The starting design is a helical minibinder of 68 residues, modelled against the PpiC domain of ESS1, a peptidyl-prolyl cis-trans isomerase from Saccharomyces cerevisiae.

Starting design: SYEEARRLFQRILEALQAGDRRRARSLAEDYFSVVIEYNDPAFFRQLAASPGGAEVMAFIRDVRQDDG

Target: PVRVRCLHILIKHKDSRRPASHRSENITISKQDATDELKTLITRLDDDSKTNSFEALAKERSDCSSYKRGGDLGWFGRGEMQPSFEDAAFQLKVGEVSDIVESGSGVHVIKRVG

Co-folded model of the target and the binder:
């Protein structure tokens, strides 16, 4: 596809390029802690309930400002996101959820919705 | 609306020119909310081609990748 639309959940850590979010002005957890926490969220997606939908988990936990939109980043093409995020997003089928993706922003899980 | 997105884009430029990066970031977050449904590459290319548009697009891309 030329463009995709994705949701994501971001957990930042102390080594993120900007270790702050609406949740905390100084994020101090390690990358491993962030990864472990994200793994726990991913297991909740398997529960397939309204409180465990991708959107609900993004609103609950994401360090990205998109949390207020259920993690929705809108449409993007190649060259617009960080390379690891882009590569993962463009490999997804609509409805599919990625493995954990690392970028300078933190650790992500991505769901393609368009 | 496209008009609202253009207005926000211009305001981001003005904030960057004033050195007010916190304001520019906040405006970029508003911009993302307005353009979330847009899938029109020509519109975004037009914005990027406007005076100062490349600088604003680079900032917006950085904010988007840094999650705002």
């Amino acid at each position: 596809p030329v463009r995709v639309r994705c949701l994501h959940i971001l957990i930042k850590h102390k080594d993120s390029r900007r270790p702050a979010s609406h949740r905390s002005e100084n994020i101090t957890i390690s990358k491993q802690d962030a990864t472990d926490e994200l793994k726990t969220l991913i297991t909740r997606l398997d529960d397939d309930s309204k409180t465990n939908s991708f959107e609900a988990l993004a609103k609950e936990r994401s360090d990205c400002s998109s949390y207020k939109r259920g993690g929705d980043l809108g449409w993007f093409g190649r060259g617009e996101m960080q390379p690891s995020f882009e590569d993962a997003a463009f490999q997804l089928k609509v409805g599919e959820v990625s493995d954990i993706v690392e970028s300078g922003s933190g650790v992500h899980v991505i769901k393609r919705v368009g | 609306s496209y008009e609202e997105a253009r207005r926000l884009f211009q305001r981001i430029l003005e904030a960057l020119q004033a050195g007010d990066r916190r304001r520019a970031r906040s405006l970029a977050e508003d911009y993302f909310s307005v353009v979330i449904e847009y899938n029109d590459p020509a519109f975004f290319r037009q914005l990027a081609a406007s005076p100062g548009g490349a600088e604003v697009m680079a900032f917006i891309r950085d904010v988007r990748q840094d999650d705002g």

The binder's second helix and the loop after it lie along a surface that includes target Arg3, Arg5, Arg69 and Trp75. Its fourth helix offers aspartates to target Lys12, Arg17 and Arg18, and also reaches target Met81. All structures and outcomes here come from computation rather than experiment. Each mutant is made from, and compared with, the current lead, the best design up to that point.

## Mutant 1: positions 39 and 65

Binder Asn39, in a loop, hydrogen-bonds to target Arg3 and rests on Trp75. Binder Gln65, in the fourth helix, bonds to target Glu80's backbone and touches Met81 and Gln82. What happens with isoleucine in place of Asn39 and arginine in place of Gln65?

Predicted affinity is about the same, so the starting design stays. Ile39 keeps only target Trp75, while Arg65 bonds to target Met81's backbone and retains the position's main-chain bonds. Gains and losses may cancel.

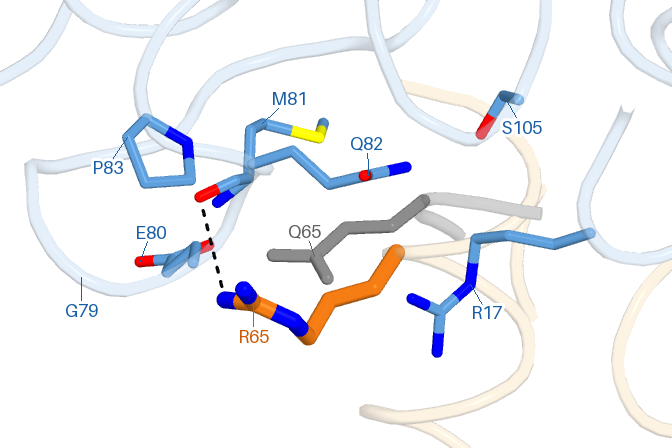
Arginine (orange) in place of binder Gln65 (gray), with target residues including Glu80, Met81 and Gln82 in blue. Dashes in these pictures mark polar contacts in a single prediction; the text follows the consensus of the predictions, so the two can differ.

## Mutant 2: position 68

The binder ends in Gly68, which has no lasting contact with the target. What does glutamine in place of Gly68 do?

Predicted affinity is far higher, and this mutant becomes the current lead. Gln68 settles against target His8, Leu73, Met81 and Phe85, hydrogen-bonding to His8 and, through its backbone, to Ser105. It probably helps by filling a largely nonpolar pocket that glycine, with no side chain, leaves empty.

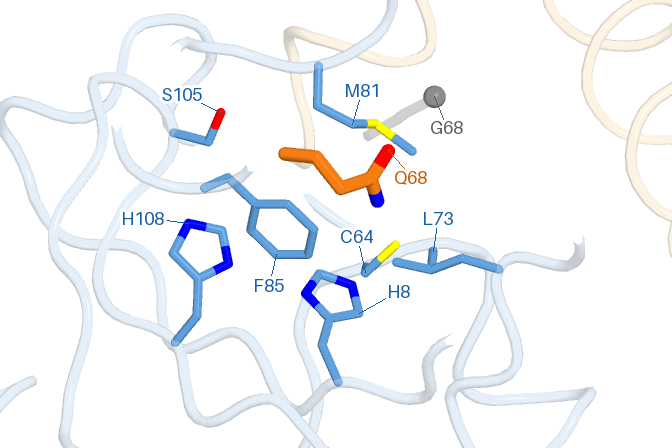
Glutamine in place of binder Gly68 near target His8, Leu73, Met81 and Phe85, with the old binder overlaid on the new pose.

## Mutant 3: position 39

How does the binder fare with arginine in place of Asn39, the residue that meets target Arg3 and Trp75?

There is little change in predicted affinity, and asparagine stays. Arg39 touches target Trp75 but makes no hydrogen bond to Arg3, which suggests that this bond is dispensable.

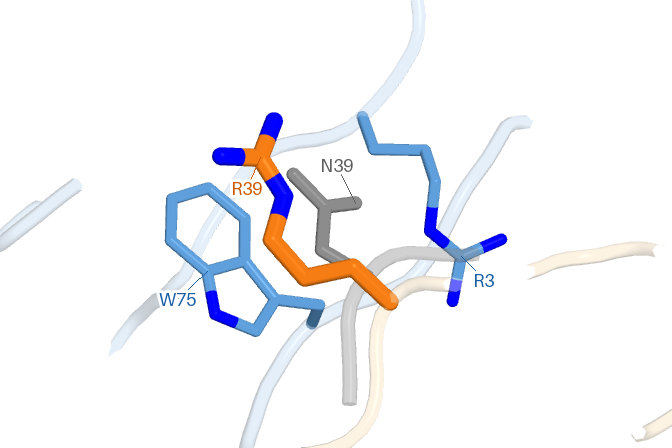
Arginine in place of binder Asn39, beside target Arg3 and Trp75.

## Mutant 4: position 64

Binder Arg64, in the fourth helix, hydrogen-bonds to target Leu73's backbone and leans on Met81. Does leucine in place of Arg64 make a difference?

Predicted affinity holds roughly level, so the current lead stands. Leucine loses the bond but still meets target Met81. Nonpolar contact, which arginine's long stem also supplies, may be enough here.

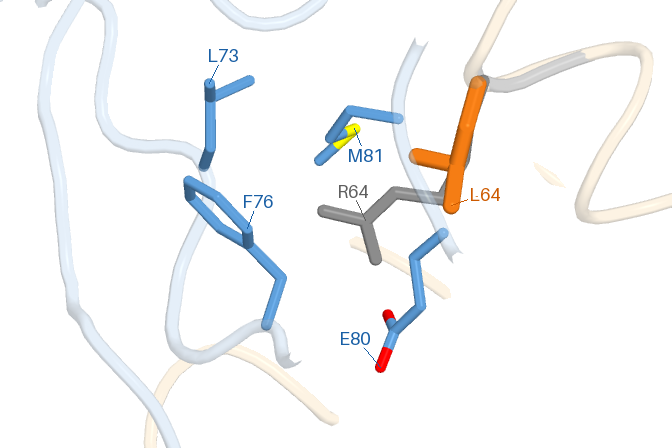
Leucine in place of binder Arg64, with target Leu73, Phe76, Glu80 and Met81.

## Mutant 5: position 39

Binder Asn39 sets a small amide beside target Arg3 and Trp75. What about a ring, with phenylalanine in place of Asn39?

The mutant has lower predicted affinity and is dropped. Phe39 lies against both target residues without the hydrogen bond. Since arginine gives up that bond harmlessly, the likelier trouble is a rigid, hydrophobic group at a loop position better suited to polar ones.

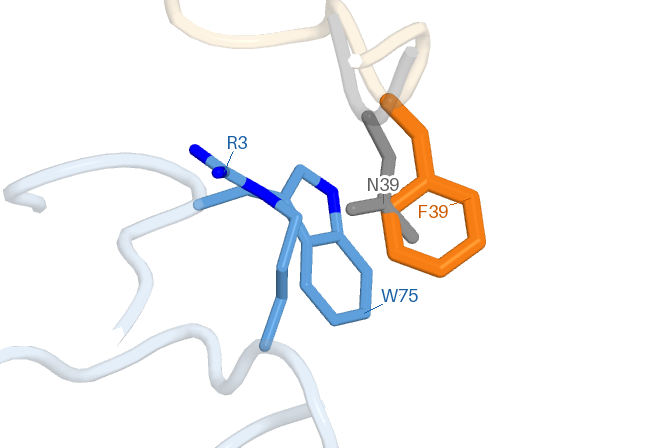
Phenylalanine in place of binder Asn39, next to target Arg3 and Trp75.

## Mutant 6: positions 39 and 62

While binder Asn39 engages target Arg3 and Trp75, binder Asp62 in the fourth helix only grazes target Arg17. What follows from leucine in place of Asn39 and glutamate in place of Asp62?

Predicted affinity is lower, and neither is kept. Leu39 holds only target Trp75, Glu62 remains marginal, and binder Gln68 loses its bond to target His8. A hydrophobic residue at 39 may be the cost, though this pair cannot establish that.

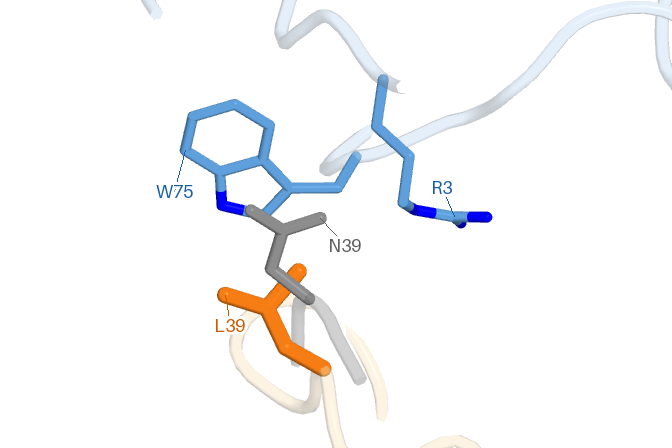
Leucine in place of binder Asn39, with target Arg3 and Trp75.

## Mutant 7: position 36

Binder Ile36, in the second helix, sits against target Arg69 and Asp72. How do these charged neighbours receive glutamine in place of Ile36?

The result is lower predicted affinity, so isoleucine remains. Gln36 hydrogen-bonds to target Arg69 and gains a backbone bond with Trp75, but isoleucine's packing disappears, as does binder Ser33's bond to Arg69. Charged side chains have carbon surfaces too, and covering them may be worth more than the new bonds.

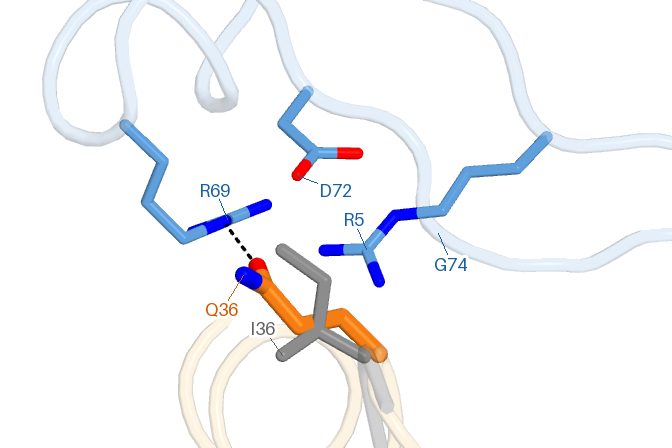
Glutamine in place of binder Ile36, among target Arg5, Arg69, Asp72 and Gly74.

## Mutant 8: positions 37 and 66

Binder Glu37, in the loop, forms a salt bridge with target Arg5. Binder Asp66, in the fourth helix, pairs with target Arg17 and touches Arg18. What comes of tyrosine in place of Glu37 and arginine in place of Asp66?

Predicted affinity is far lower, and the pair is discarded. Tyr37 lies on target Arg5, Asp72 and Gly74, but both salt bridges are gone and Arg66 brings positive charge close to target Arg17. Repulsion plausibly contributes, although the two mutations' effects cannot be separated.

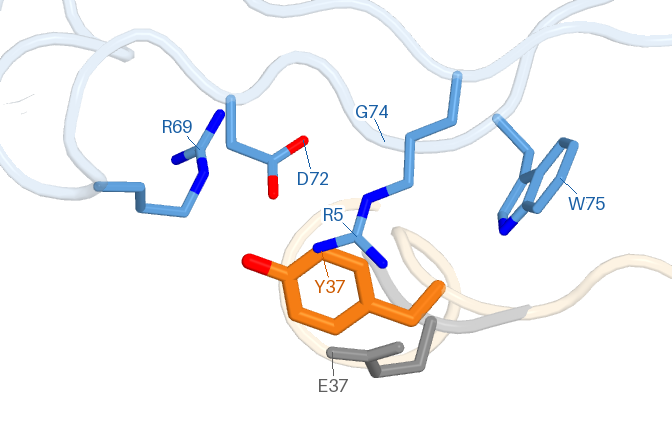
Tyrosine in place of binder Glu37, near target Arg5, Asp72 and Gly74.

## Mutant 9: position 44

From the third helix, binder Phe44 just brushes target Arg3. What is the effect of aspartate in place of Phe44?

Predicted affinity hardly moves, and phenylalanine stays. Asp44 does form a salt bridge with target Arg3, but binder Arg64 and Gln65 lose bonds to the target backbone. Those losses, or the cost of drawing charges out of water, may offset it.

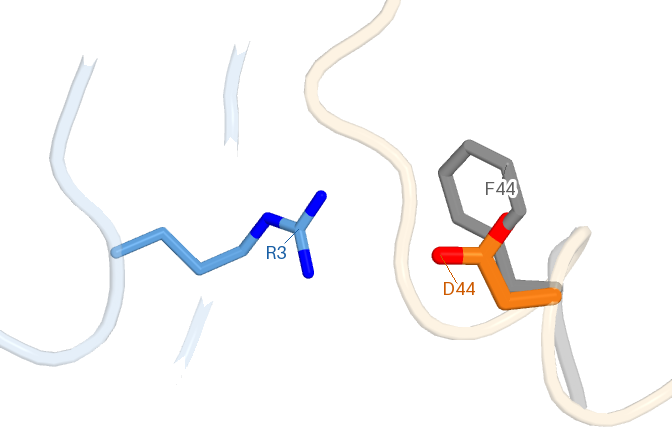
Aspartate in place of binder Phe44, beside target Arg3.

## Mutant 10: position 68

Binder Gln68 occupies the pocket lined by target His8, Leu73, Met81 and Phe85. How does arginine in place of Gln68 compare?

It gives lower predicted affinity and is not adopted. Arg68 keeps target Leu73 and Met81, loses His8 and Phe85, and approaches the like charge of target Arg69. The pocket seems to prefer a shorter, neutral occupant.

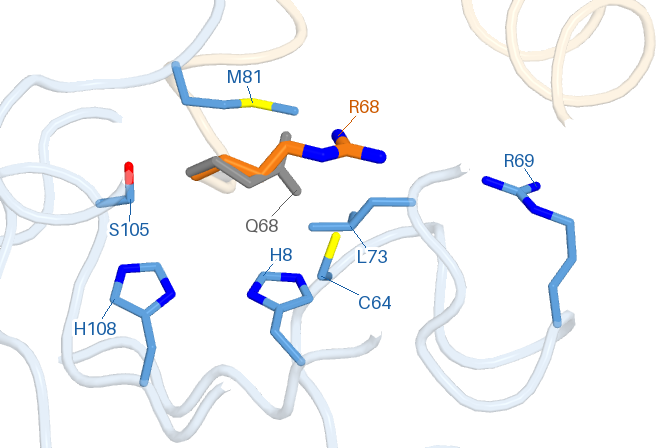
Arginine in place of binder Gln68, with target His8, Arg69, Leu73 and Met81.

## Mutant 11: position 37

Binder Glu37 pairs its charge with target Arg5. Does aspartate in place of Glu37, one carbon shorter, matter?

Predicted affinity is slightly higher, making this the current lead, with Asp37 alongside Gln68. The salt bridge persists, while binder Glu29 loses touch with target Ser65. The contacts do not explain the small gain.

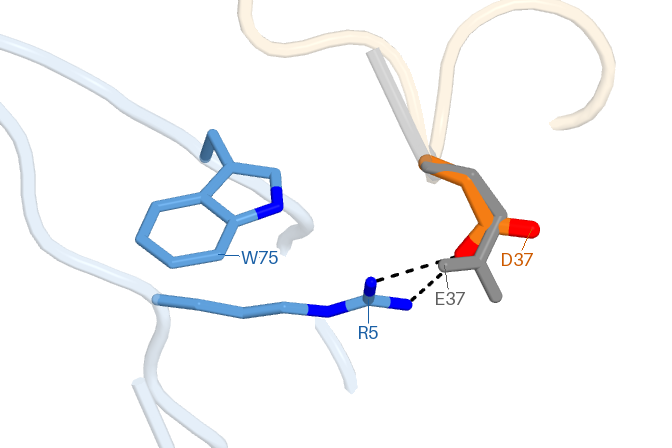
Aspartate in place of binder Glu37, near target Arg5 and Trp75.

## Mutant 12: position 39

Binder Asn39 still bonds to target Arg3 and rests on Trp75. What does isoleucine in place of Asn39 do by itself?

Predicted affinity comes out slightly lower, so asparagine is retained. Ile39 touches only target Trp75, and binder Gln65 loses its bond to target Glu80's backbone. This fits a modest preference for polarity at 39.

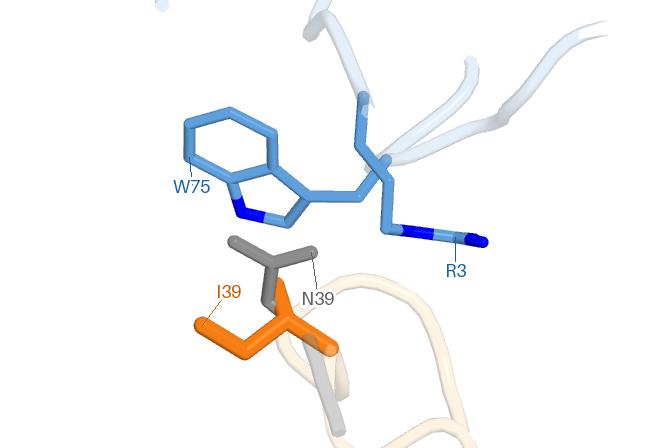
Isoleucine in place of binder Asn39, beside target Arg3 and Trp75.

## Mutant 13: positions 36 and 38

Binder Ile36 covers target Arg69 and Asp72, while Tyr38 in the binder's loop scarcely reaches target Arg3 and Trp75. What happens with tyrosine in place of Ile36 and leucine in place of Tyr38?

Together they lower predicted affinity, leaving the current lead unchanged. Tyr36 spreads onto target Arg5 and Gly74, Leu38 stays peripheral, and binder Asp37 loses its salt bridge. The ring may crowd this patch, or the binder may miss Tyr38.

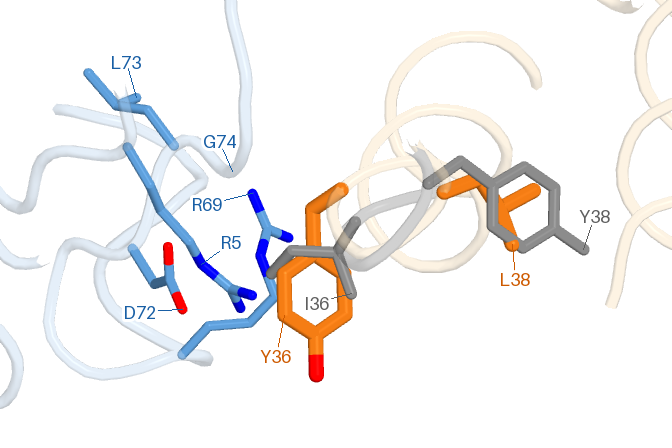
Tyrosine in place of binder Ile36 and leucine in place of Tyr38, with target Arg5, Arg69, Asp72 and Gly74.

## Mutant 14: positions 37 and 68

Binder Asp37 pairs with target Arg5, and binder Gln68 bonds to target His8 in the pocket. Where do glycine in place of Asp37 and threonine in place of Gln68 take the design?

Predicted affinity is higher, and both enter the current lead. Gly37 gives up the salt bridge. Thr68 loses target His8 but keeps Leu73, Met81 and Phe85, and its backbone bonds to Ser103 as well as Ser105. Compact threonine may seat the chain end better, and glycine may relax the loop, but neither is tested alone.

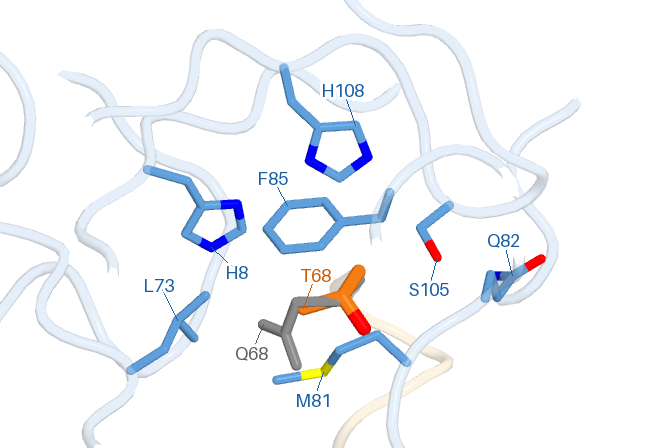
Threonine in place of binder Gln68, among target His8, Leu73, Met81, Phe85 and Ser105.

## Mutant 15: positions 36 and 39

Binder Ile36 still meets target Arg69 and Asp72, and binder Asn39 meets target Arg3 and Trp75. What about glutamate in place of Ile36 with tryptophan in place of Asn39?

Lower predicted affinity rules this pair out. Glu36 forms salt bridges with target Arg5 and Arg69 but sits near the negative Asp72, while Trp39 stretches across target Val2, Arg3 and Trp75 through Gly77. Repulsion at 36 or hydrophobic bulk at 39 could outweigh the added contacts.

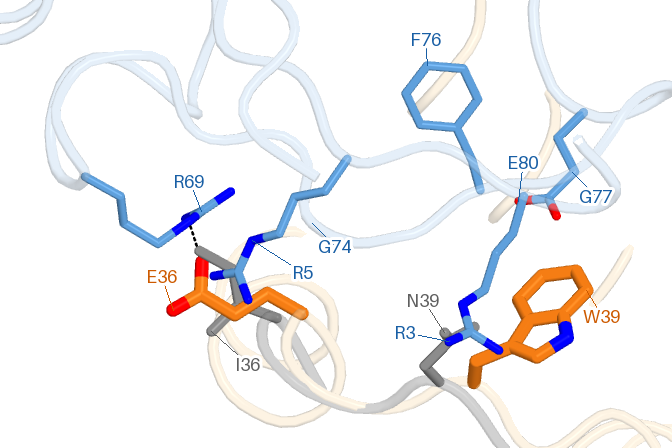
Glutamate in place of binder Ile36 and tryptophan in place of Asn39, near target Arg3, Arg5, Arg69 and Phe76.

## Mutant 16: position 62

Binder Asp62 now has a backbone hydrogen bond to target Arg17. What does glutamate in place of Asp62 do alone?

Predicted affinity is essentially unchanged, and aspartate stays. Glu62 makes only glancing contact with target Arg17, so the lost bond appears to matter little.

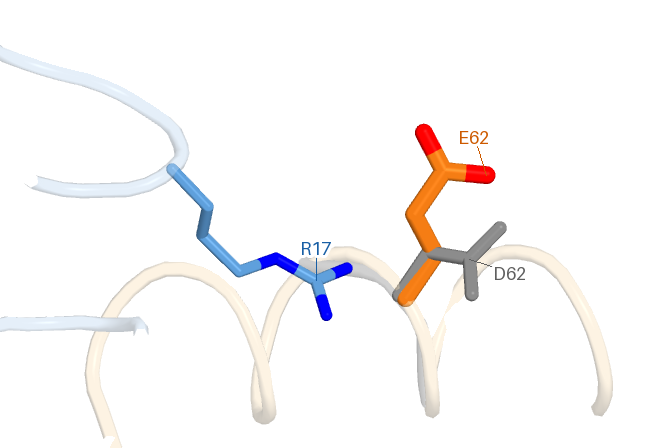
Glutamate in place of binder Asp62, beside target Arg17.

## Mutant 17: position 67

Binder Asp67, in the fourth helix, forms a salt bridge with target Lys12, bonds to Ser65's backbone and touches Leu10 and Cys64. How does threonine in place of Asp67 fare?

Predicted affinity is far lower, and the mutation is rejected. Thr67 still touches target Leu10 and Cys64 but makes neither polar interaction. The site apparently depends on a carboxylate that can balance the lysine's charge while accepting a hydrogen bond.

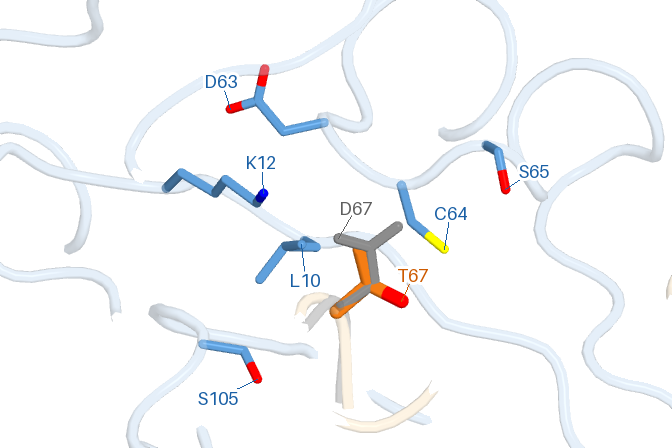
Threonine in place of binder Asp67, with target Leu10, Lys12, Cys64 and Ser65.

## What the predictions favor

The best design overall is mutant 14, with far higher predicted affinity than the start and a confidently modelled interface. Relative to the start, it has glycine in place of Glu37 and threonine in place of Gly68.

Final design: SYEEARRLFQRILEALQAGDRRRARSLAEDYFSVVIGYNDPAFFRQLAASPGGAEVMAFIRDVRQDDT

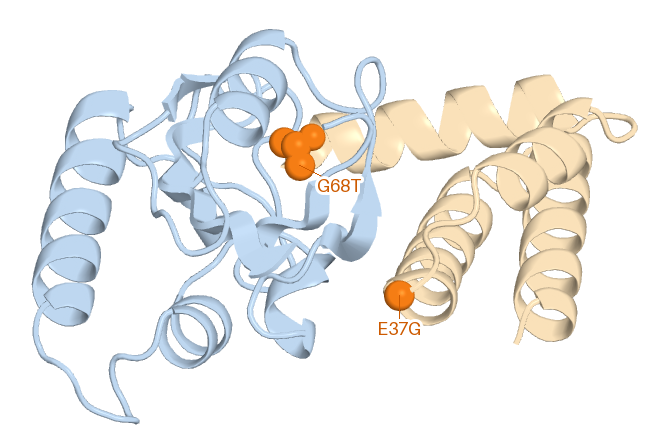
The final complex, with the target in pale blue, the binder in pale orange and side chains that differ from the start as orange spheres.

The predictions put most weight on the binder's C-terminal end. They favor a neutral side chain at 68, such as threonine or glutamine, against target Leu73, Met81 and Phe85, over glycine or arginine. They favor aspartate at 67, facing target Lys12, and probably at 66, where a positive charge would confront target Arg17.

On the other patch, the favored binder residues are isoleucine at 36, against target Arg69 and Asp72, and a polar residue such as asparagine at 39, beside target Arg3 and Trp75. Glutamine at 36 and hydrophobic residues at 39 are best avoided, as perhaps are tyrosine and glutamate at 36, which appear only in pairs. Position 37 can be small and need not be charged, while 44, 62 and 64 tolerate the single mutations tried. In these models, extra contacts around the edge offer little compared with filling the pocket and keeping the aspartate beside it.